Side-chain replacements in a minibinder modelled against a Frankia methyltransferase

The target was a SAM-dependent methyltransferase from Frankia sp. KB5, possibly a single domain of the protein. The site comprised an exposed, largely hydrophobic strand, the sheet and loops beside it, and an adjacent helix.

Target sequence: MLDRAQPVALLLVAILHFFPDDTGPQQLVAQLRDALPAGSYLVLTHATGDGQSQDVVEAAETYRRTTARFQLRSRREVLEFFDDCTLVEPGLVLLPGWEQDRQRRRTTTEDRLAVYAGVGRIW

Starting binder, 93 residues: SEPLTAIAITLDPDRAARLFRRFFSDDADDDGERYVEMLRELARSDIVFIDIDFEELERAFRRRHPGEPATGRALLAALRDLILDEVRDYLAQ

Modelled complex:
Amino acid sequence: MLDRAQPVALLLVAILHFFPDDTGPQQLVAQLRDALPAGSYLVLTHATGDGQSQDVVEAAETYRRTTARFQLRSRREVLEFFDDCTLVEPGLVLLPGWEQDRQRRRTTTEDRLAVYAGVGRIW
Amino acid sequence: SEPLTAIAITLDPDRAARLFRRFFSDDADDDGERYVEMLRELARSDIVFIDIDFEELERAFRRRHPGEPATGRALLAALRDLILDEVRDYLAQ
């Protein structure tokens, strides 16, 4: 009897940027894609330095060096997580950094970063 | 057209909620509107949240591996395994 599991949507929100390349996030996502039933969707967001000021990018790099669990990715690098998916129109969308309310002068470095968001369909 | 179950994995539920709100916002541009419609369709489905508390992950690692440093790589390997196990366990139900 072949698997008849219902399609699902897997949402990886603000999580993959904690995985530097040497920790295998591409392989993690590939394993997750392989586990999902056909017709499922992969939805993810990812922090990016694209279009960000040098100060923000340098703060993120300092955070990476001190924690060893952070990596910004460019649009092209984020697209790699959607290998073997059909990217749903309009593809990757850039969501600008989150500005906290005026009562808080600062947010965390992560909160100030723009993210790419995207949806891929799995066949 | 088909009902979907959504499995959401996040280390930061408040940030995830803020990002989802931006997807549901009417002030998104045309590209953002397409994502809002997709997410609205998904939100009508059953949503299973797998909230991952990174501090609890770190404490669990220290309990299971006393004497080993809780390095960033060690914690990320544990997180990777947790994500895979939770998703696979859900799909096997």

The starting binder paired its first strand with target residues 9 to 13. Its first two helices covered the neighbouring sheet, and its fourth lay along target residues 18 to 36. All structures were computed, and the effect of each sequence change was inferred from the predicted interface rather than measured. Every replacement was made in the binder, on the best design so far.

Carrying Ala8Phe, Tyr35Phe and Glu68Arg, the modelled complex appeared as stable as the starting one. In the binder's strand, Phe8 reached target Val13 as well as Leu11. Loop residue Phe35 stayed against target Val93 and Ala117 but lost the tyrosine's hydrogen bond to the Gly91 backbone, while position 68 remained off the interface. Gains and losses may have cancelled, and the starting design was retained.

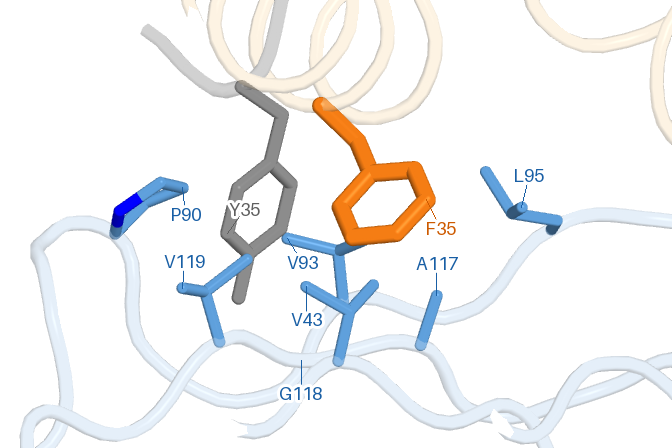
Tyr35Phe near target Pro90, Val93 and Ala117, with the old side chain gray, the new one orange and target residues blue. Only one of the repeated predictions is pictured each time, with dashes for its possible hydrogen bonds; a bond that most other predictions lack is treated as absent in the text.

After Gly72Thr, the binder was predicted to hold the target more tightly than the starting design did. Glycine, in the fourth helix, had made no steady contact. Threonine hydrogen-bonded to the backbone of target Thr67 and rested against Ala68 and Arg69, suggesting that a small side chain with a hydroxyl filled unused space. This became the best design so far.

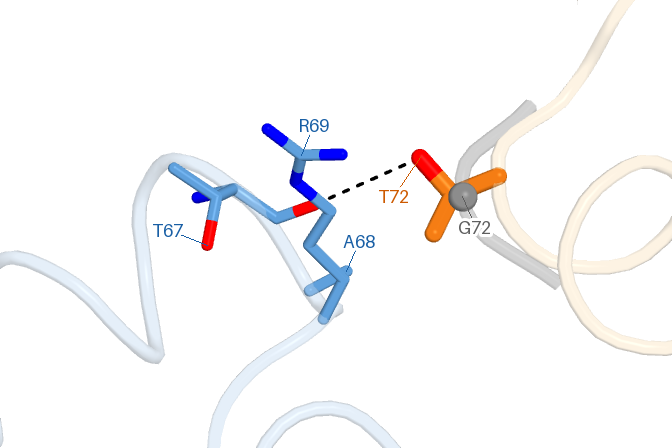
Gly72Thr beside target Thr67, Ala68 and Arg69.

According to the prediction, the variant with Ala6Val, Leu76Phe and Gln93Met bound far worse than the best design so far. No reliable binding arrangement emerged. Binder Leu76, in the fourth helix, had fitted against target Phe19, Thr23 and Arg69, whereas strand residue Ala6 had only grazed the target and terminal Gln93 had made no lasting contact. Crowding by the ring at 76 was a plausible but unisolated cause, and the variant was dropped.

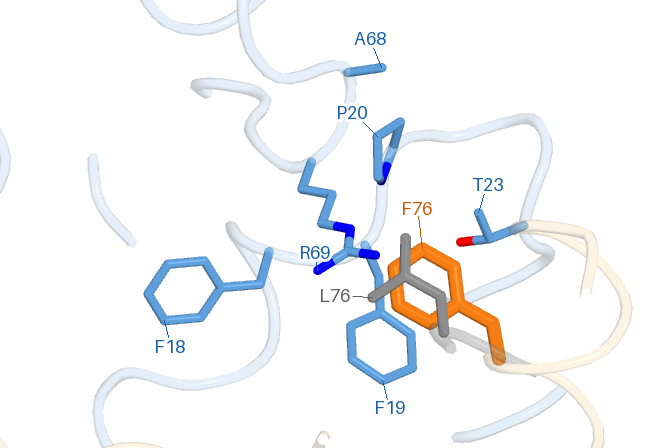
Leu76Phe among target Phe18, Phe19, Thr23 and Arg69.

Carrying Phe54Tyr and Leu79Asn, the modelled complex appeared far less stable than that of the best design so far. Binder Phe54, in the third helix, had lain against target Arg69, and Leu79, in the fourth, against target Phe19. The variant could not be placed with confidence and was discarded. Both replacements added polarity, and an amide probably made a poor partner for the aromatic ring of target Phe19.

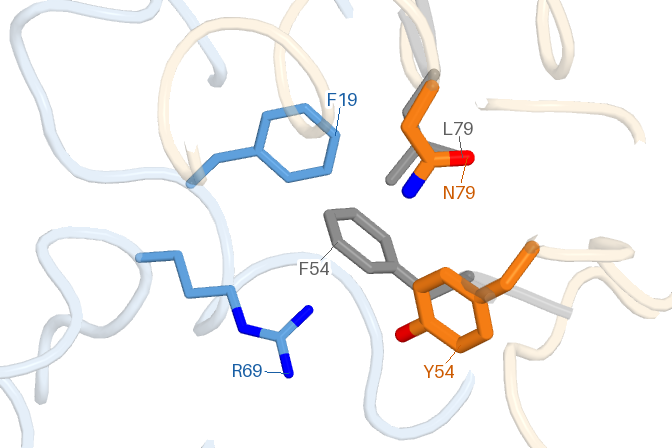
Phe54Tyr and Leu79Asn near target Phe19 and Arg69, with the variant laid onto the earlier design's pose.

After Arg80Tyr, Leu84Gly and Gln93Arg, the binder was expected to hold on far more loosely than the best design so far. Its position became uncertain. In the fourth helix, Arg80 had hydrogen-bonded to target Gln31, and Leu84 had covered target Leu28, Gln31 and Leu32. Glycine would strip that cover and tends to destabilize helices, although the changed arginine could also have mattered. None of the three was kept.

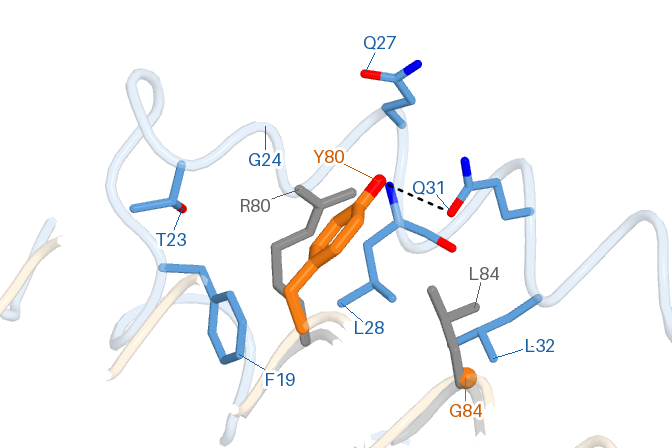
Arg80Tyr and Leu84Gly facing target Leu28, Gln31 and Leu32.

In the prediction, the variant with Leu4Phe, Thr5Leu and Leu79Asp bound far worse than the best design so far. It had no dependable placement and was set aside. Binder Leu4, just before the strand, had touched target Pro7 and Tyr41, and Thr5 had paired with target Ala9 through its backbone. Suspicion fell on the charge introduced beside target Phe19, since both variants with a polar residue at 79 fared badly, though neither tested it alone.

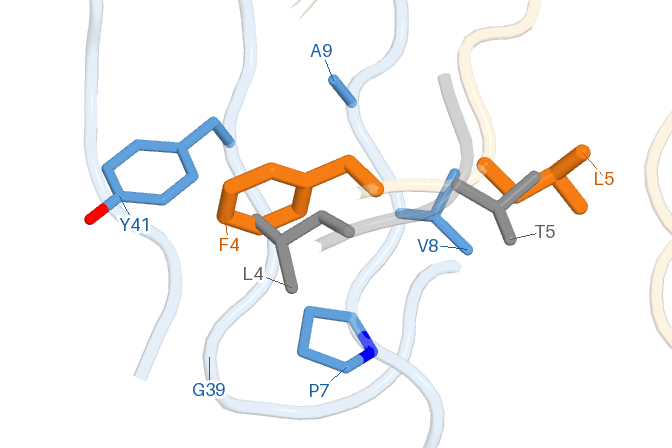
Leu4Phe and Thr5Leu near target Pro7, Ala9 and Tyr41.

Carrying Leu4Trp and Asp31Ile, the modelled complex appeared less stable than that of the best design so far. Trp4 kept the contacts with target Pro7 and Tyr41 and added Val8. In a binder loop, Ile31 touched target Val93 where aspartate had touched Pro90, and nearby Arg34 lost target Glu89. These contacts did not clearly explain the decline, and the pair was not retained.

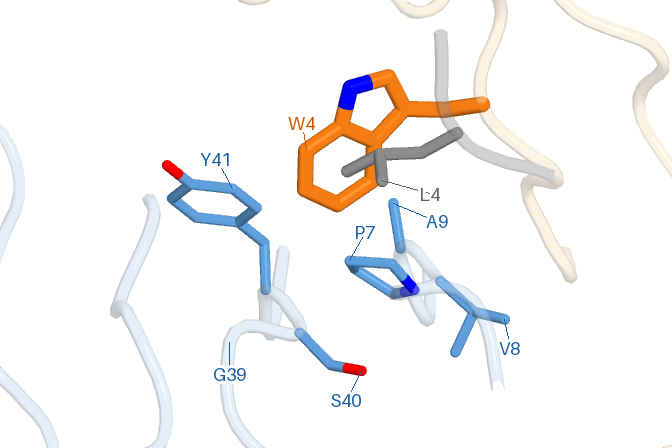
Leu4Trp beside target Pro7, Val8 and Tyr41.

After Leu19Phe and Phe23His, the binder was predicted to hold on about as tightly as the best design so far. Both positions lay in the first helix. Binder Phe19 exchanged target Val13 for Thr45, Leu95 and Val115, while His23 touched target Leu95 and Pro96 instead of Ala117. The packing seemed to be redistributed without net benefit, and neither replacement was adopted.

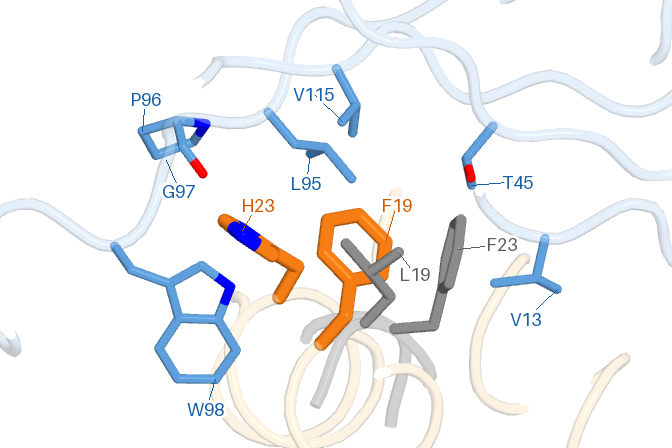
Leu19Phe and Phe23His near target Val13, Thr45, Leu95 and Val115.

According to the prediction, the variant with Arg73Ile and Gln93Leu bound worse than the best design so far. Arg73, in the fourth helix, had formed a salt bridge with target Asp22, which the shorter, uncharged isoleucine only brushed. Position 93 made no steady contact in either form, so the lost charge pair was the likelier cause. The variant was dropped.

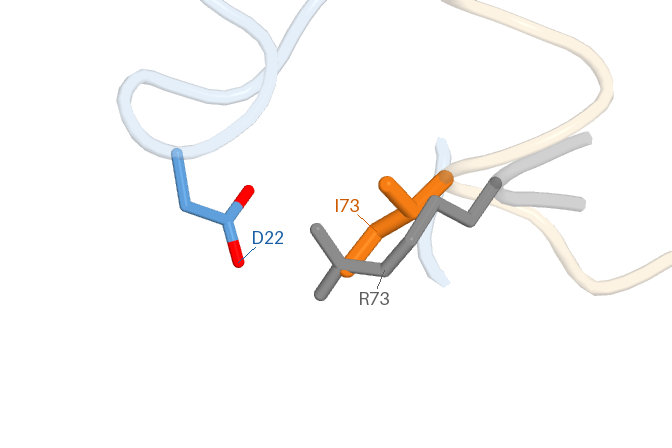
Arg73Ile opposite target Asp22.

Carrying Leu19Gln and Met38Phe, the modelled complex appeared far more stable than that of the best design so far. Binder Gln19 kept the contact with target Val13, added Val115 and hydrogen-bonded to Thr45. In the second helix, Phe38 settled against target Ala9, Tyr41, Val43 and Val119, where methionine had reached Val88 and Val119. An amide meeting a hydroxyl and a ring filling a hydrophobic patch could each have helped. Both were carried forward.

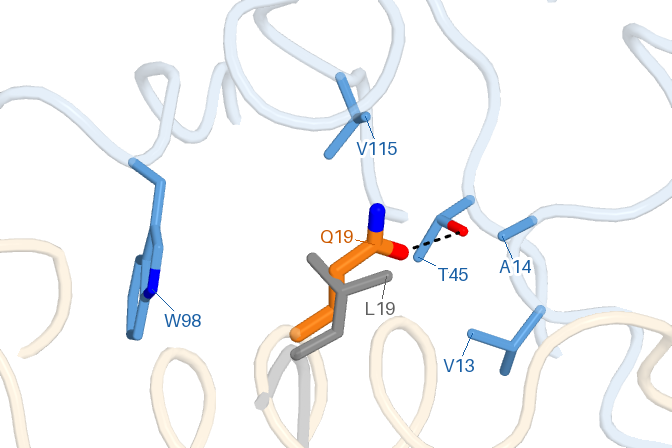
Leu19Gln beside target Val13, Thr45 and Val115.

After Asp26Ala and Leu76Ser, the binder was expected to hold on more loosely than the best design so far. Position 26, in the first helix, stayed clear of the target. Ser76 still touched target Phe19 and Thr23 but no longer reached Arg69. A small polar side chain probably covered this surface less well than leucine, and the variant was discarded.

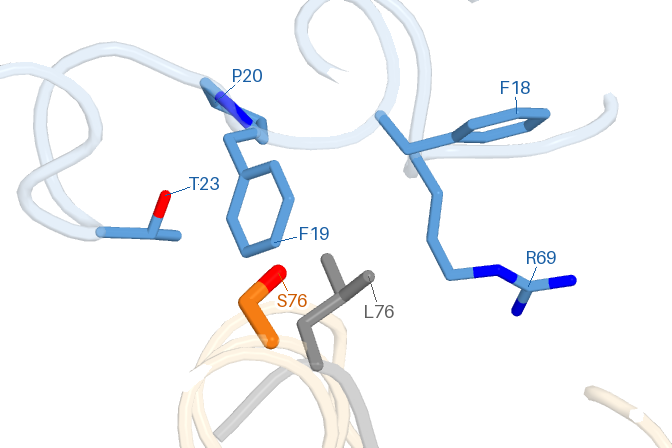
Leu76Ser near target Phe19, Thr23 and Arg69.

In the prediction, the variant with Arg15Asp, Glu37Asp and Phe38Leu bound far worse than the best design so far. Arg15, in the first helix, had formed salt bridges with target Glu110 and Asp111 and a hydrogen bond to Thr108, all of which aspartate lost. Leu38 gave up target Ala9, Tyr41 and Val43, while position 37 made no steady contact. Either the charge reversal or the missing ring could have been responsible, and nothing was kept.

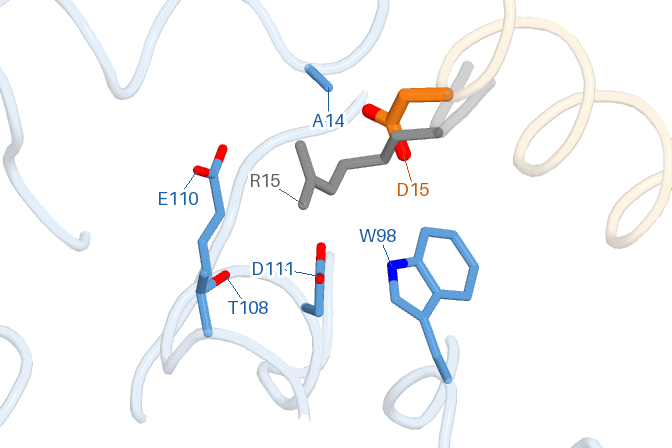
Arg15Asp near target Thr108, Glu110 and Asp111.

Carrying Phe20Tyr, Tyr35Ala and Leu91Phe, the modelled complex appeared far less stable than that of the best design so far. Binder Tyr35 had lain among target Val88, Pro90, Val93 and Val119, hydrogen-bonding to the backbones of Gly91 and Ala117, and alanine left that space nearly empty. Tyr20, in the first helix, lost target Val13, and Phe91, in the fourth, traded target Ala35 for Pro37. Removal of the ring at 35 seemed the largest loss, and the variant was set aside.

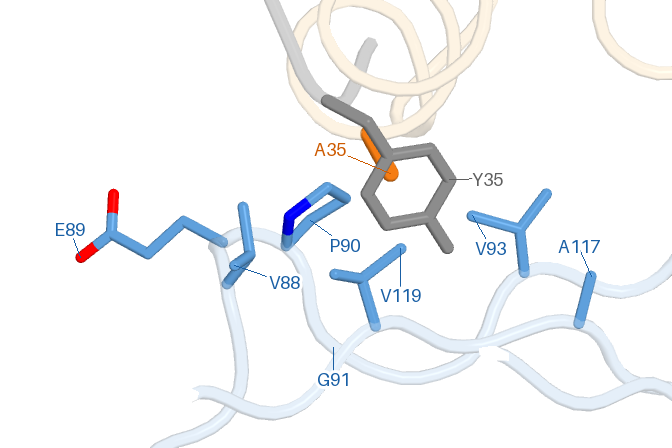
Tyr35Ala among target Val88, Pro90, Gly91 and Val119.

After Leu11Val, the binder was predicted to hold on about as tightly as the best design so far. In the loop following the strand, valine touched target Ile15 and Phe18 just as leucine had, suggesting that the extra length was dispensable. The replacement was not adopted.

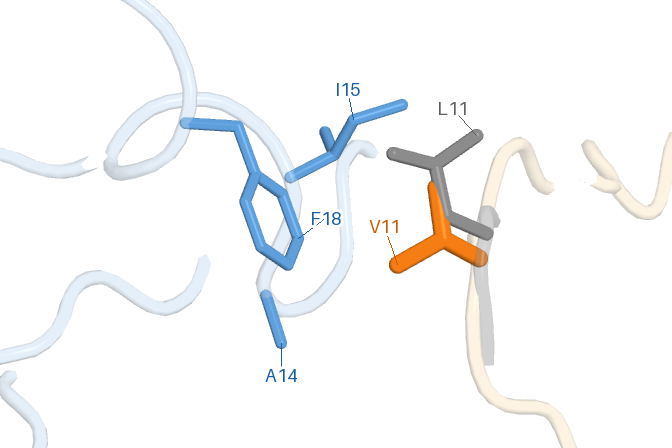
Leu11Val beside target Ile15 and Phe18.

According to the prediction, the variant with Ile7Leu and Asp26Ala bound no differently from the best design so far. The binder nevertheless shifted. Position 7 lost its backbone pairing with target Ala9 and Leu11 and its contact with Leu10, while position 26 remained free. New contacts from binder Phe20 to target Val43, Thr45 and Ala117 may have compensated. The variant was not kept.

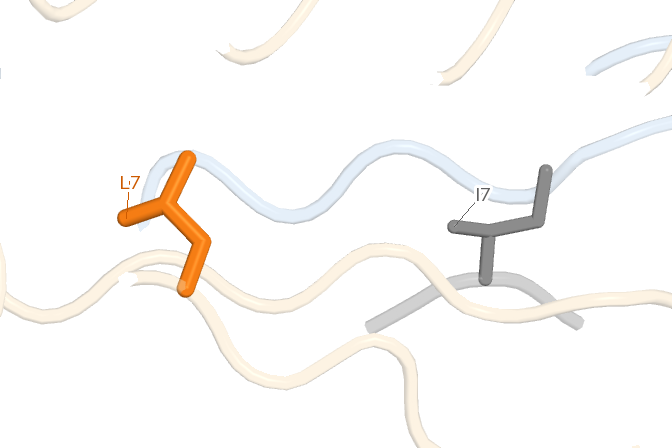
Ile7Leu, with the old binder laid onto the new pose and no target residue close enough to be drawn.

Carrying Leu11Asp, Ala16Tyr and Arg22Val, the modelled complex appeared more stable than that of the best design so far. In the first helix, Tyr16 covered target Leu11 as well as Val13, and Val22 met target Leu95, where arginine had engaged Pro96 and Trp98. Binder Ile9 gained backbone pairing with target Val13. Asp11 kept target Phe18 but lost Ile15 and sat near the like charge of Glu110, so the hydrophobic gains may have outweighed a penalty. All three were carried forward.

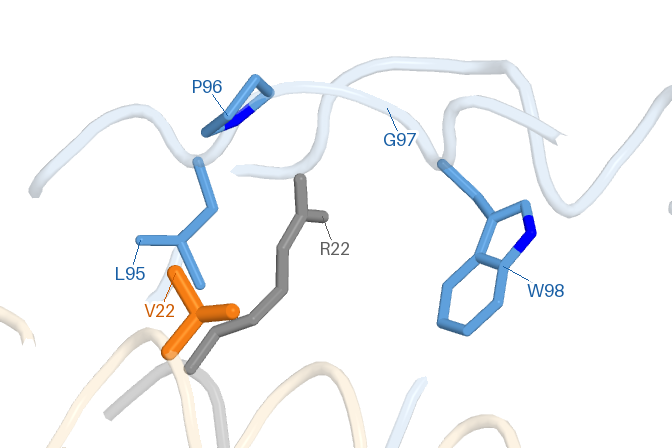
Arg22Val near target Leu95, Pro96 and Trp98.

After Pro3Tyr, the binder was expected to hold on far more loosely than the best design so far. The backbone of Pro3 had hydrogen-bonded to target Gln6. The variant took up a different position, with Tyr3 only grazing target Glu99. Proline's rigidity may have organized the segment leading into the strand, and it was retained.

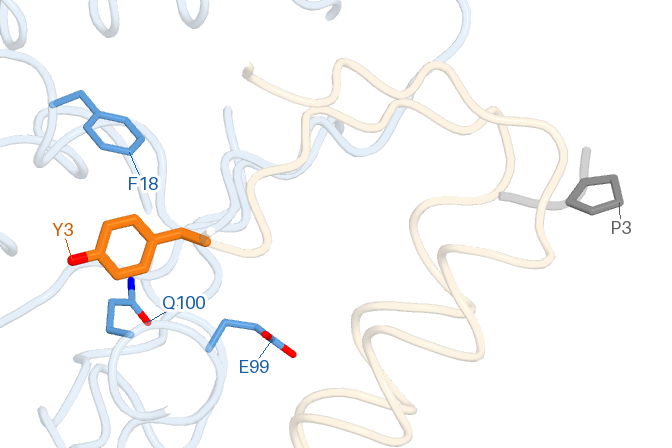
Pro3Tyr near target Phe18, Glu99 and Gln100, with the old binder laid onto the new pose.

In the prediction, the variant with Leu4Phe and Phe20Met bound better than the best design so far. Phe4 touched target Pro7, Val8, Ala9 and Tyr41, and Met20 touched target Leu11, as their predecessors had. Binder Thr5 gained backbone pairing with target Pro7, so a better-seated strand may have contributed. Both replacements were kept, and the result suggested that Leu4Phe alone had not caused the earlier decline with Thr5Leu and Leu79Asp.

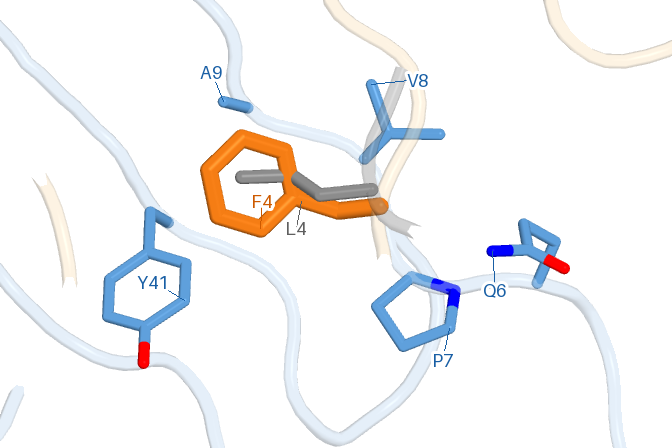
Leu4Phe beside target Pro7, Val8, Ala9 and Tyr41.

This variant was the best overall, with a confidently modelled interface and far better predicted binding than the start. It carried Leu4Phe, Leu11Asp, Ala16Tyr, Leu19Gln, Phe20Met, Arg22Val, Met38Phe and Gly72Thr.

Final binder: SEPFTAIAITDDPDRYARQMRVFFSDDADDDGERYVEFLRELARSDIVFIDIDFEELERAFRRRHPGEPATTRALLAALRDLILDEVRDYLAQ

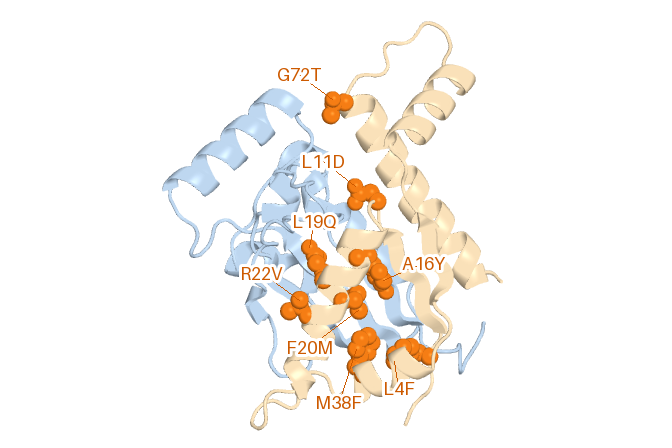
The final complex, with the target pale blue, the binder pale orange and side chains differing from the start shown as orange spheres.

Taken together, the predictions favored a binder that paired residues 5, 7 and 9 with the target's exposed strand, preceded by Pro3 and a phenylalanine or leucine at 4. Over the sheet they favored rings at binder positions 16, 35 and 38, with Gln19 reaching target Thr45. The fourth helix did best with Thr72 against the target's 67 to 69 segment and aliphatic side chains at 76, 79 and 84 against target Phe19, Leu28 and Leu32. Positive charge was preferred at binder position 15, opposite target Glu110 and Asp111, and at 73, opposite target Asp22.

The predictions disfavored tyrosine at binder position 3 and variants that removed either of those arginines, put a polar residue at 79, placed serine or phenylalanine at 76, or shrank the side chains at 35, 38 or 84. Only Gly72Thr, Leu11Val and Pro3Tyr were examined singly, so the other preferences remained inferences from combined replacements.